The target was a thioredoxin fold protein from Giardia intestinalis.

Target sequence: MYLELNALSNAYAVDVAIQHETARIVVVRFGLPDTAACTEMDELLAETMVRLSRMAIFYVVDRNVVSGFDELYELEDDDFALLFYYKGRRMQCDFGRFGRYKLTIVPPSTDTFIDLISELYYNAQLGRFSCTSPWQP

Starting minibinder sequence: MSRKEEIIKFVKENVEAIKKSFKSDKEWNKFFAIYRKLVDYAFEDDEEKAEKILKKVEEELEENK

Folding the sequences together gives this model.
């Protein structure tokens, strides 16, 4: 059974999704669905969403449909970016690139992505809104 | 309470009224993208970026009140 990812169709819906979830990491994929990298990331999200459902909820945003975030989050050069939120606040995750807080490279495996989400969730449960990624792209 | 916190509280408490003050869904959604960014920077204590975005949020609220 293939489960579809939760699409958000406007900026208000994005804000509501981020604020509504009180227990889990909110993962928002901003991207251009026509690109190979974005498709690969979405396949990984779909493959892991059930296994990660206790720790995270996934949303996708098509940048051709929803304007306004590209300049604000500096997405112009990215095929996709994952941003992470907890209880309405953006989580910051150090991927080994100075000050970089969005994930723009597809993890090499589902196990790697599960480890990342688990680290974010662990820190969120301790009241921390930052962590170091267990995987360095 | 800081000016950033006051604006964030105002928007959260007045979402429906603010939505109605915009002339189109496109303008309304553009506002919320800008607002979301203010919230992000306010929690990250990046004063320079937060102040730039706060001025933009304030302008949009005044133009559409």
């Amino acid at each position: 059974m293939y489960l579809e990812l939760n699409a958000l169709s406007n900026a208000y819906a994005v804000d509501v999704a981020i604020q509504h979830e009180t227990a889990r990491i909110v993962v928002v994929r901003f991207g251009l669905p026509d690109t190979a990298a974005c498709t690969e990331m979405d396949e990984l999200l779909a493959e892991t969403m059930v296994r990660l459902s206790r720790m995270a909820i996934f949303y996708v945003v098509d940048r051709n449909v929803v304007s306004g975030f590209d300049e604000l989050y500096e997405l112009e050069d990215d095929d996709f970016a994952l941003l992470f939120y907890y209880k309405g606040r953006r989580m910051q995750c150090d991927f080994g690139r100075f000050g970089r807080y969005k994930l723009t490279i597809v993890p090499p495996s589902t196990d790697t992505f599960i480890d990342l989400i688990s680290e974010l969730y662990y820190n969120a449960q301790l009241g921390r809104f930052s962590c170091t990624s267990p995987w360095q792209p | 309470m800081s000016r950033k916190e006051e604006i964030i509280k105002f928007v959260k408490e007045n979402v429906e009224a603010i939505k109605k003050s915009f002339k189109s869904d496109k303008e309304w959604n553009k506002f919320f993208a800008i607002y979301r960014k203010l919230v992000d920077y306010a929690f990250e204590d990046d004063e320079e970026k937060a102040e730039k975005i706060l001025k933009k949020v304030e302008e949009e609220l005044e133009e559409n009140k």

All structures and outcomes described here were predicted by computation, and none was measured in an experiment.

## Mutant 1: Asn29Asp

After Asn29Asp, the binder was predicted to bind more tightly, and the swap was kept. In the binder's second helix, Asn29 had rested against target Asn10 and hydrogen-bonded to the backbone of Ala11 and Tyr12. Aspartate gave up the Tyr12 bond but added packing against Ala11. Further along, binder Arg36 settled against target Asp15 and binder Asp40 gained a hydrogen bond to target Tyr85, so the benefit may have been partly indirect.

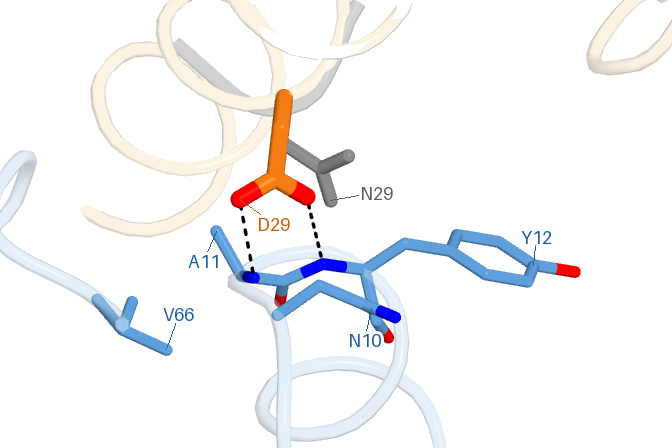
Asn29Asp, with the old side chain in gray, the new one in orange, and target Asn10, Ala11, Tyr12 and Val66 in blue. These views use one predicted model apiece and draw its polar contacts as dashes; the discussion ignores those that don't recur across predictions.

## Mutant 2: Glu44Gln

The Glu44Gln form gripped the target less tightly in the model and was set aside. Binder Glu44, later in the same helix, had formed a salt bridge with target Arg90, whereas glutamine only grazed Arg90 and Gln92. The bond from binder Asp40 to target Tyr85 also disappeared. Because glutamine is close to glutamate in size, the missing charge was the probable cause.

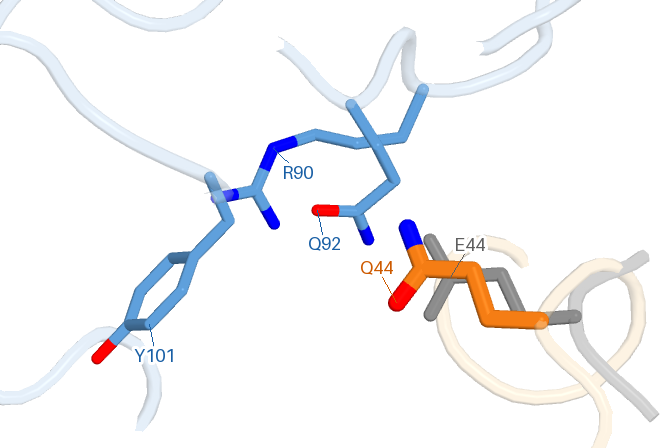
Glu44Gln beside target Arg90, Gln92 and Tyr101.

## Mutant 3: Asp40Glu

Predicted binding strength for Asp40Glu was far lower than for the best design so far. Binder Asp40 had hydrogen-bonded to target Tyr73 and Tyr85 while pairing with Arg90. Glutamate retained Tyr73 and Arg90 but lost Tyr85, and binder Glu44 lost its own salt bridge. With the charge unchanged, the extra methylene apparently misplaced the carboxylate within this polar network.

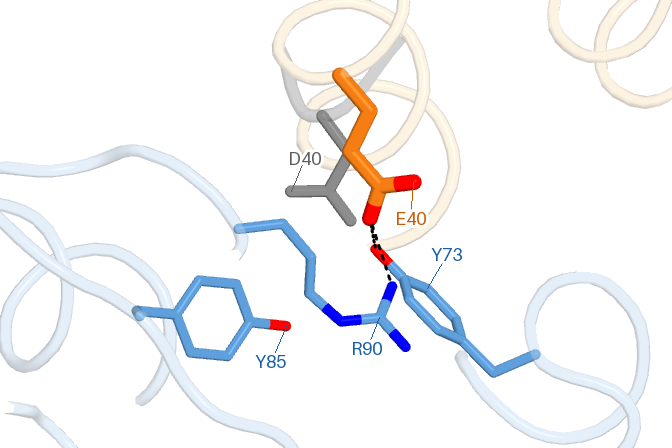
Asp40Glu with target Tyr73, Tyr85 and Arg90.

## Mutant 4: Lys37Asp

After Lys37Asp, the binder was expected to bind far more loosely. Binder Lys37 had lain against target Leu72 and Tyr73 and donated a hydrogen bond to the Leu72 backbone, despite the nearby positive charge of target Arg90. The mutant could not be placed reliably on the target, leaving no new contacts to interpret, although aspartate lacks both lysine's reach and its donor group.

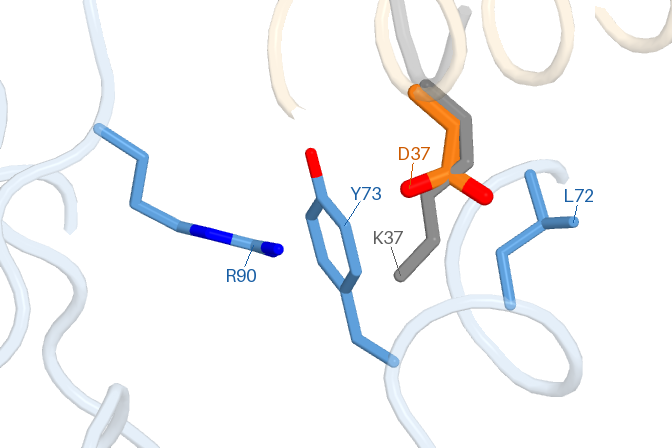
Lys37Asp near target Leu72, Tyr73 and Arg90.

## Mutant 5: Phe43Asn

The Phe43Asn form held the target more tightly in the prediction, and the swap joined Asn29Asp in the best design so far. Binder Phe43 had simply leaned on target Arg89. Asparagine preserved that contact and hydrogen-bonded to the backbone of target Gly88, with a further backbone hydrogen bond involving Arg89. These polar links to the target loop seemed to outweigh the loss of binder Asp40's packing and salt bridge with target Arg90.

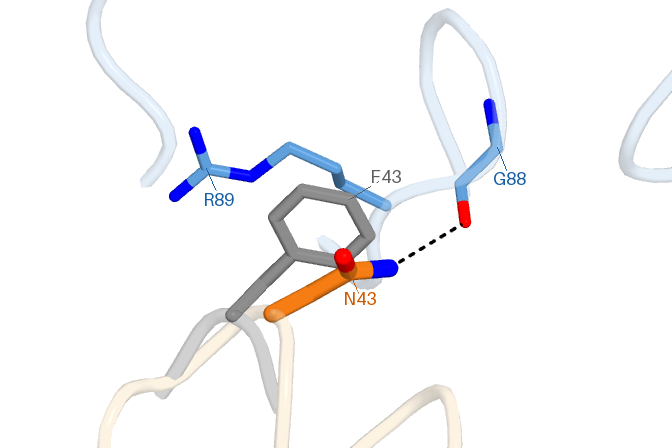
Phe43Asn beside target Gly88 and Arg89.

## Mutant 6: Lys37Ala

Computed binding strength for Lys37Ala fell far below that of the best design so far. Alanine still touched target Leu72, but lost the backbone hydrogen bond and the Tyr73 contact. Binder Asp40 also lost its bond to target Tyr85, and binder Glu44 its salt bridge to Arg90. New contacts elsewhere, including a salt bridge from binder Asp45 to target Arg89, evidently did not compensate.

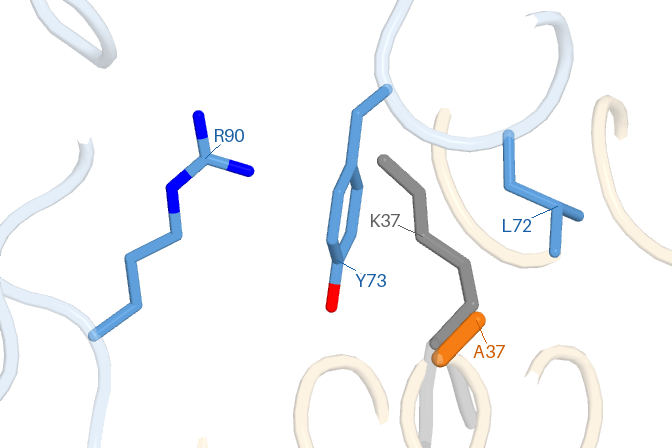
Lys37Ala with target Leu72, Tyr73 and Arg90.

## Mutant 7: Glu44Asp

After Glu44Asp, the modelled binder bound much more loosely. The shorter acid still paired with target Arg90, but binder Lys37 lost its hydrogen bond to target Leu72 and its packing against Tyr73. One possible reading was that maintaining the salt bridge with a shorter side chain shifted the helix at the expense of other contacts.

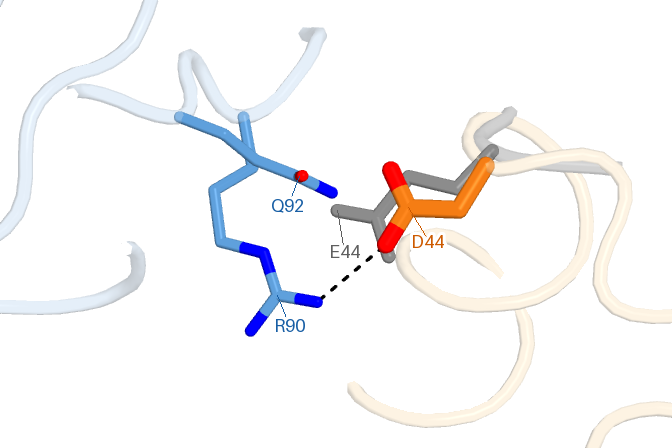
Glu44Asp beside target Arg90 and Gln92.

## Mutant 8: Arg36Ile

The Arg36Ile form was predicted to grip the target far more tightly, and the swap was carried forward to give Asn29Asp/Arg36Ile/Phe43Asn. Binder Arg36 had made a salt bridge with target Asp15, bonded to the Gly88 backbone, and touched Ile18 and Phe69. Isoleucine instead packed against target Ala11, Asp15 and Phe69. Binder Asp40 regained its salt bridge with target Arg90, while binder Lys37 lost its packing against Leu72. A compact hydrophobic residue probably suited this partly nonpolar patch better than a long, flexible, charged one, even at the cost of polar bonds.

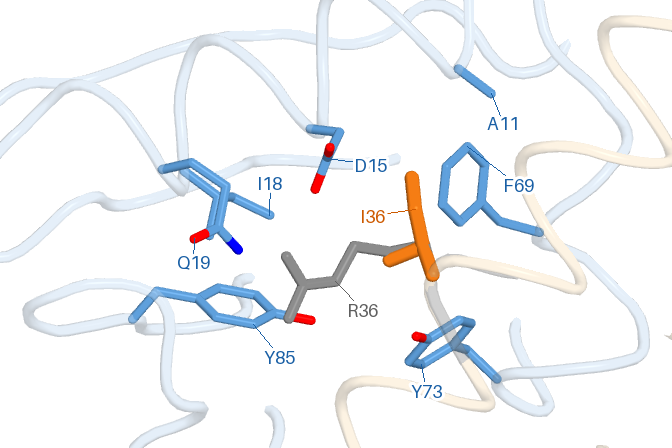
Arg36Ile among target residues including Ala11, Asp15, Ile18 and Phe69.

## Mutant 9: Asp29Val

Predicted affinity for Asp29Val was far lower than for the best design so far. Binder Asp29 had contacted target Asn10 and Ala11 and hydrogen-bonded to the Ala11 backbone, whereas the mutant yielded no dependable bound arrangement. Valine's side chain cannot accept that bond, which offered a plausible but unconfirmed explanation.

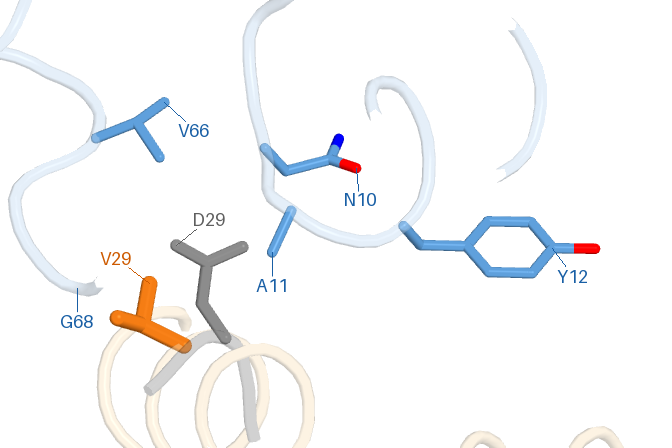
Asp29Val laid onto the earlier design's pose, with target Asn10, Ala11, Tyr12, Val66 and Gly68.

## Mutant 10: Asp40Trp

After Asp40Trp, binding was computed to be far looser. Binder Asp40 had engaged target Tyr73, Tyr85 and Arg90 together, and with tryptophan in its place the binder's position became uncertain. The bulky, neutral indole could not supply the salt bridge and was presumably too large for a site where even glutamate had fared poorly.

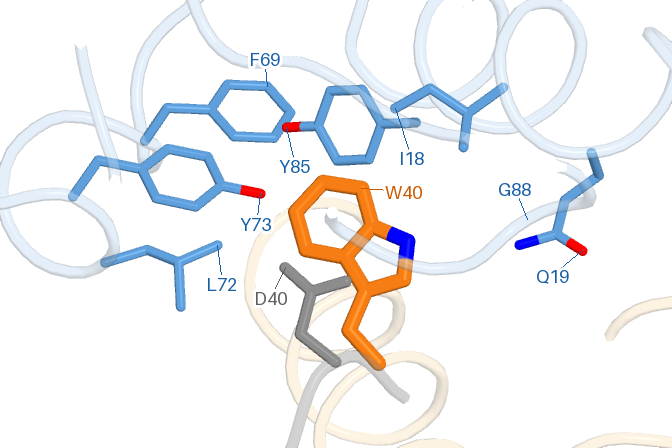
Asp40Trp among target residues including Phe69, Leu72, Tyr73 and Tyr85.

## Mutant 11: Ile34Met

The Ile34Met form gripped the target about as tightly as before in the model, and isoleucine was retained. Binder Ile34 had rested against target Leu72, which methionine only brushed. That this contact could weaken with so little effect suggested a peripheral role for the position.

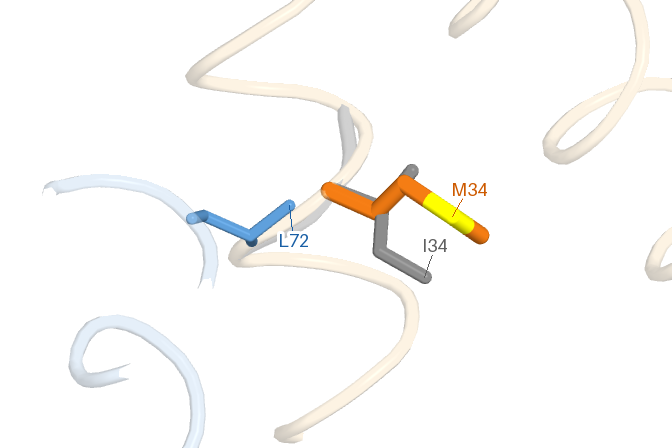
Ile34Met beside target Leu72.

## Mutant 12: Asp29Ile

Modelled binding strength for Asp29Ile lay far below that of the best design so far. The swap removed the carboxylate that had bonded to the backbone of target Ala11, and no trustworthy complex emerged. Like valine, isoleucine is nonpolar and branched at the beta carbon, so either lost polarity or awkward shape could have been responsible.

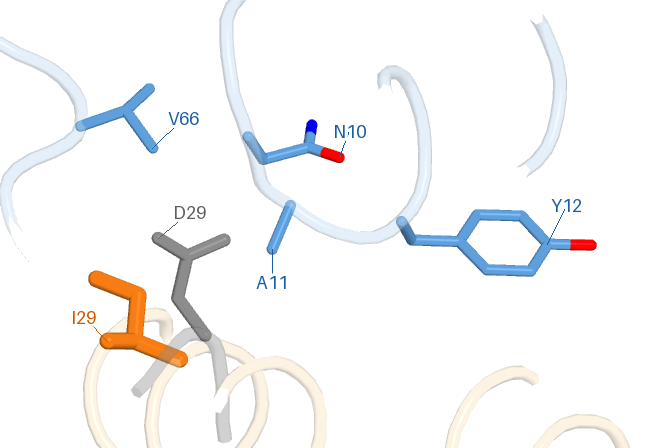
Asp29Ile laid onto the earlier design's pose, with target Asn10, Ala11, Tyr12 and Val66.

## Mutant 13: Glu44Gln

After Glu44Gln, now made in a binder carrying Ile36 and Asn43, binding was predicted to be far looser. Glutamine exchanged the salt bridge with target Arg90 for a hydrogen bond to Gln92. Binder Asp40 lost both its bond and its packing with target Tyr85, although binder Lys37 regained packing against Leu72. In both backgrounds, therefore, a neutral amide appeared unable to stand in for the charge.

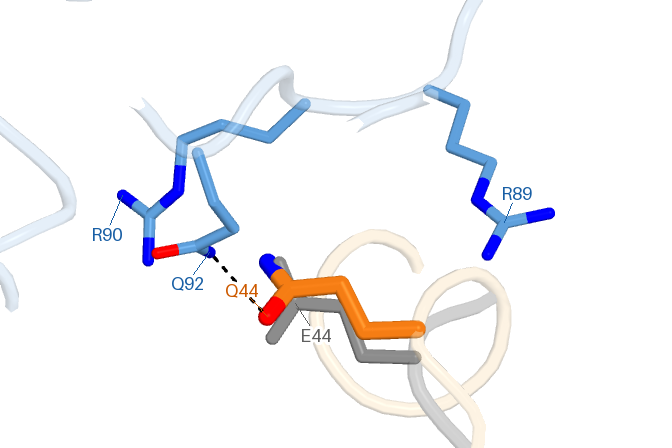
Glu44Gln with target Arg89, Arg90 and Gln92.

## Mutant 14: Asp40Glu

The Asp40Glu form of the updated binder had a much weaker predicted grip. Glutamate again kept the bond to target Tyr73 and the salt bridge with Arg90 while losing Tyr85. Binder Glu44 lost its salt bridge, and binder Lys37 touched target Leu72 without bonding to its backbone. The repetition supported the inference that side-chain length mattered here as well as charge.

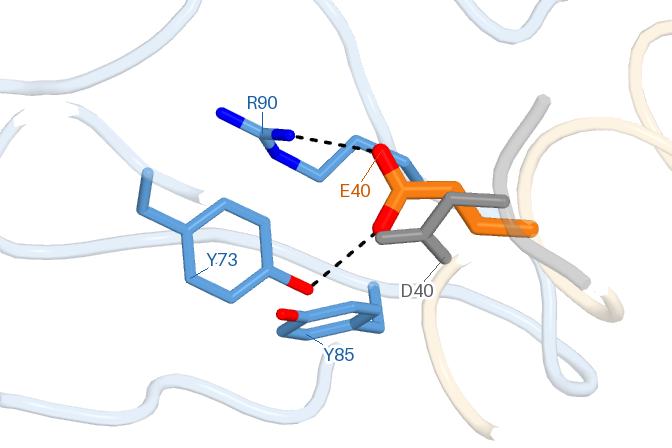
Asp40Glu beside target Tyr73, Tyr85 and Arg90.

## Mutant 15: Asn43Leu

Expected binding strength for Asn43Leu was far lower than for the best design so far. Binder Asn43 had bonded to the backbone of target Gly88 and lain against Arg89, but the mutant's placement was too uncertain to assign contacts. Leucine resembles asparagine in size, so the result, together with the weaker showing of phenylalanine, pointed to hydrogen bonding as the useful property.

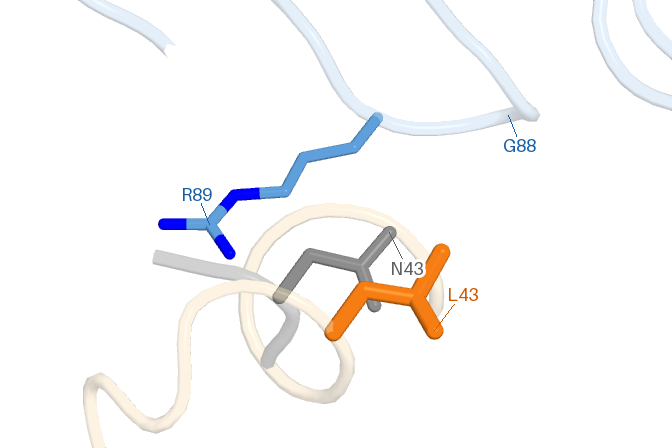
Asn43Leu near target Gly88 and Arg89.

## Mutant 16: Lys37Met

After Lys37Met, the binder was predicted to bind far more loosely. Methionine packed against target Leu72 and Tyr73 and removed the like charge near Arg90, but made no hydrogen bond to the Leu72 backbone. Contacts shifted along the helix: binder Trp28, for example, met target Tyr12, while binder Ile36 left target Ala11 and binder Asp40 lost its bond to Tyr85. Lysine's amino group, absent from every replacement tried, thus seemed to matter beyond chain length alone.

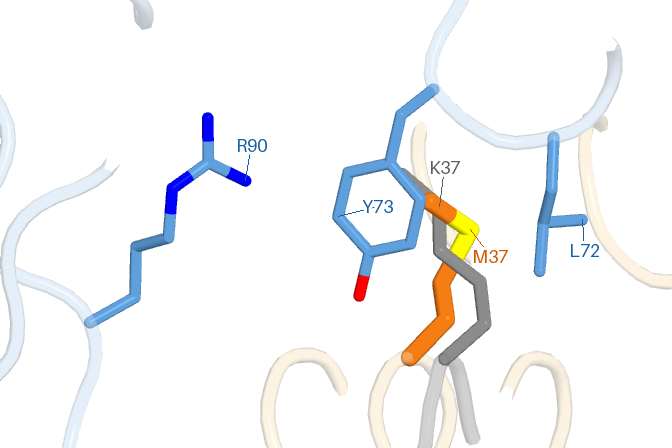
Lys37Met with target Leu72, Tyr73 and Arg90.

## The resulting design and the target's preferences

The best design overall was Asn29Asp/Arg36Ile/Phe43Asn, which was predicted to bind far more tightly than the starting design through a confidently modelled interface.

Final sequence: MSRKEEIIKFVKENVEAIKKSFKSDKEWDKFFAIYIKLVDYANEDDEEKAEKILKKVEEELEENK

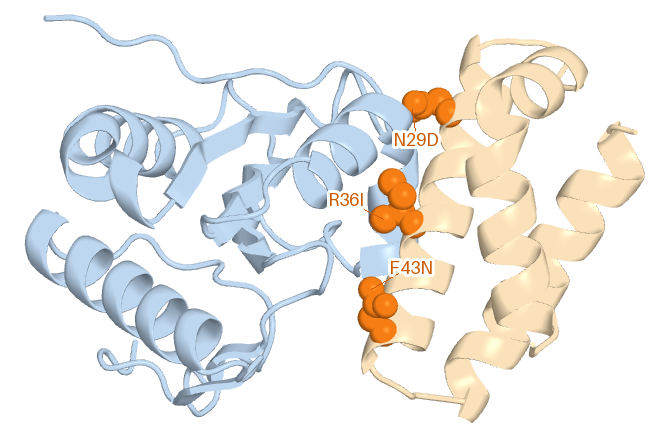
The final complex, with the target in pale blue, the binder in pale orange, and the Asn29Asp/Arg36Ile/Phe43Asn side chains as orange spheres.

The predictions favored a binder whose second helix combined a hydrophobic patch with precisely sized polar residues. Binder Ile36 covered target Ala11, Asp15 and Phe69, accompanied by packing from binder Phe32, Ala33 and the first helix's Val15, none of which was varied. Hydrogen bonds to the target backbone came from a small acid at binder position 29 (to Ala11), lysine at 37 (to Leu72) and asparagine at 43 (to Gly88). Position 40 called for the short aspartate, which joined target Tyr73, Tyr85 and Arg90, whereas position 44 called for the longer glutamate to pair with Arg90.

The predictions disfavored arginine at binder position 36, hydrophobic residues at 29 or 43, acidic or nonpolar replacements at 37, larger side chains at 40, and a shorter or neutral residue at 44. Of the positions varied, only 34 accepted a swap with little predicted consequence.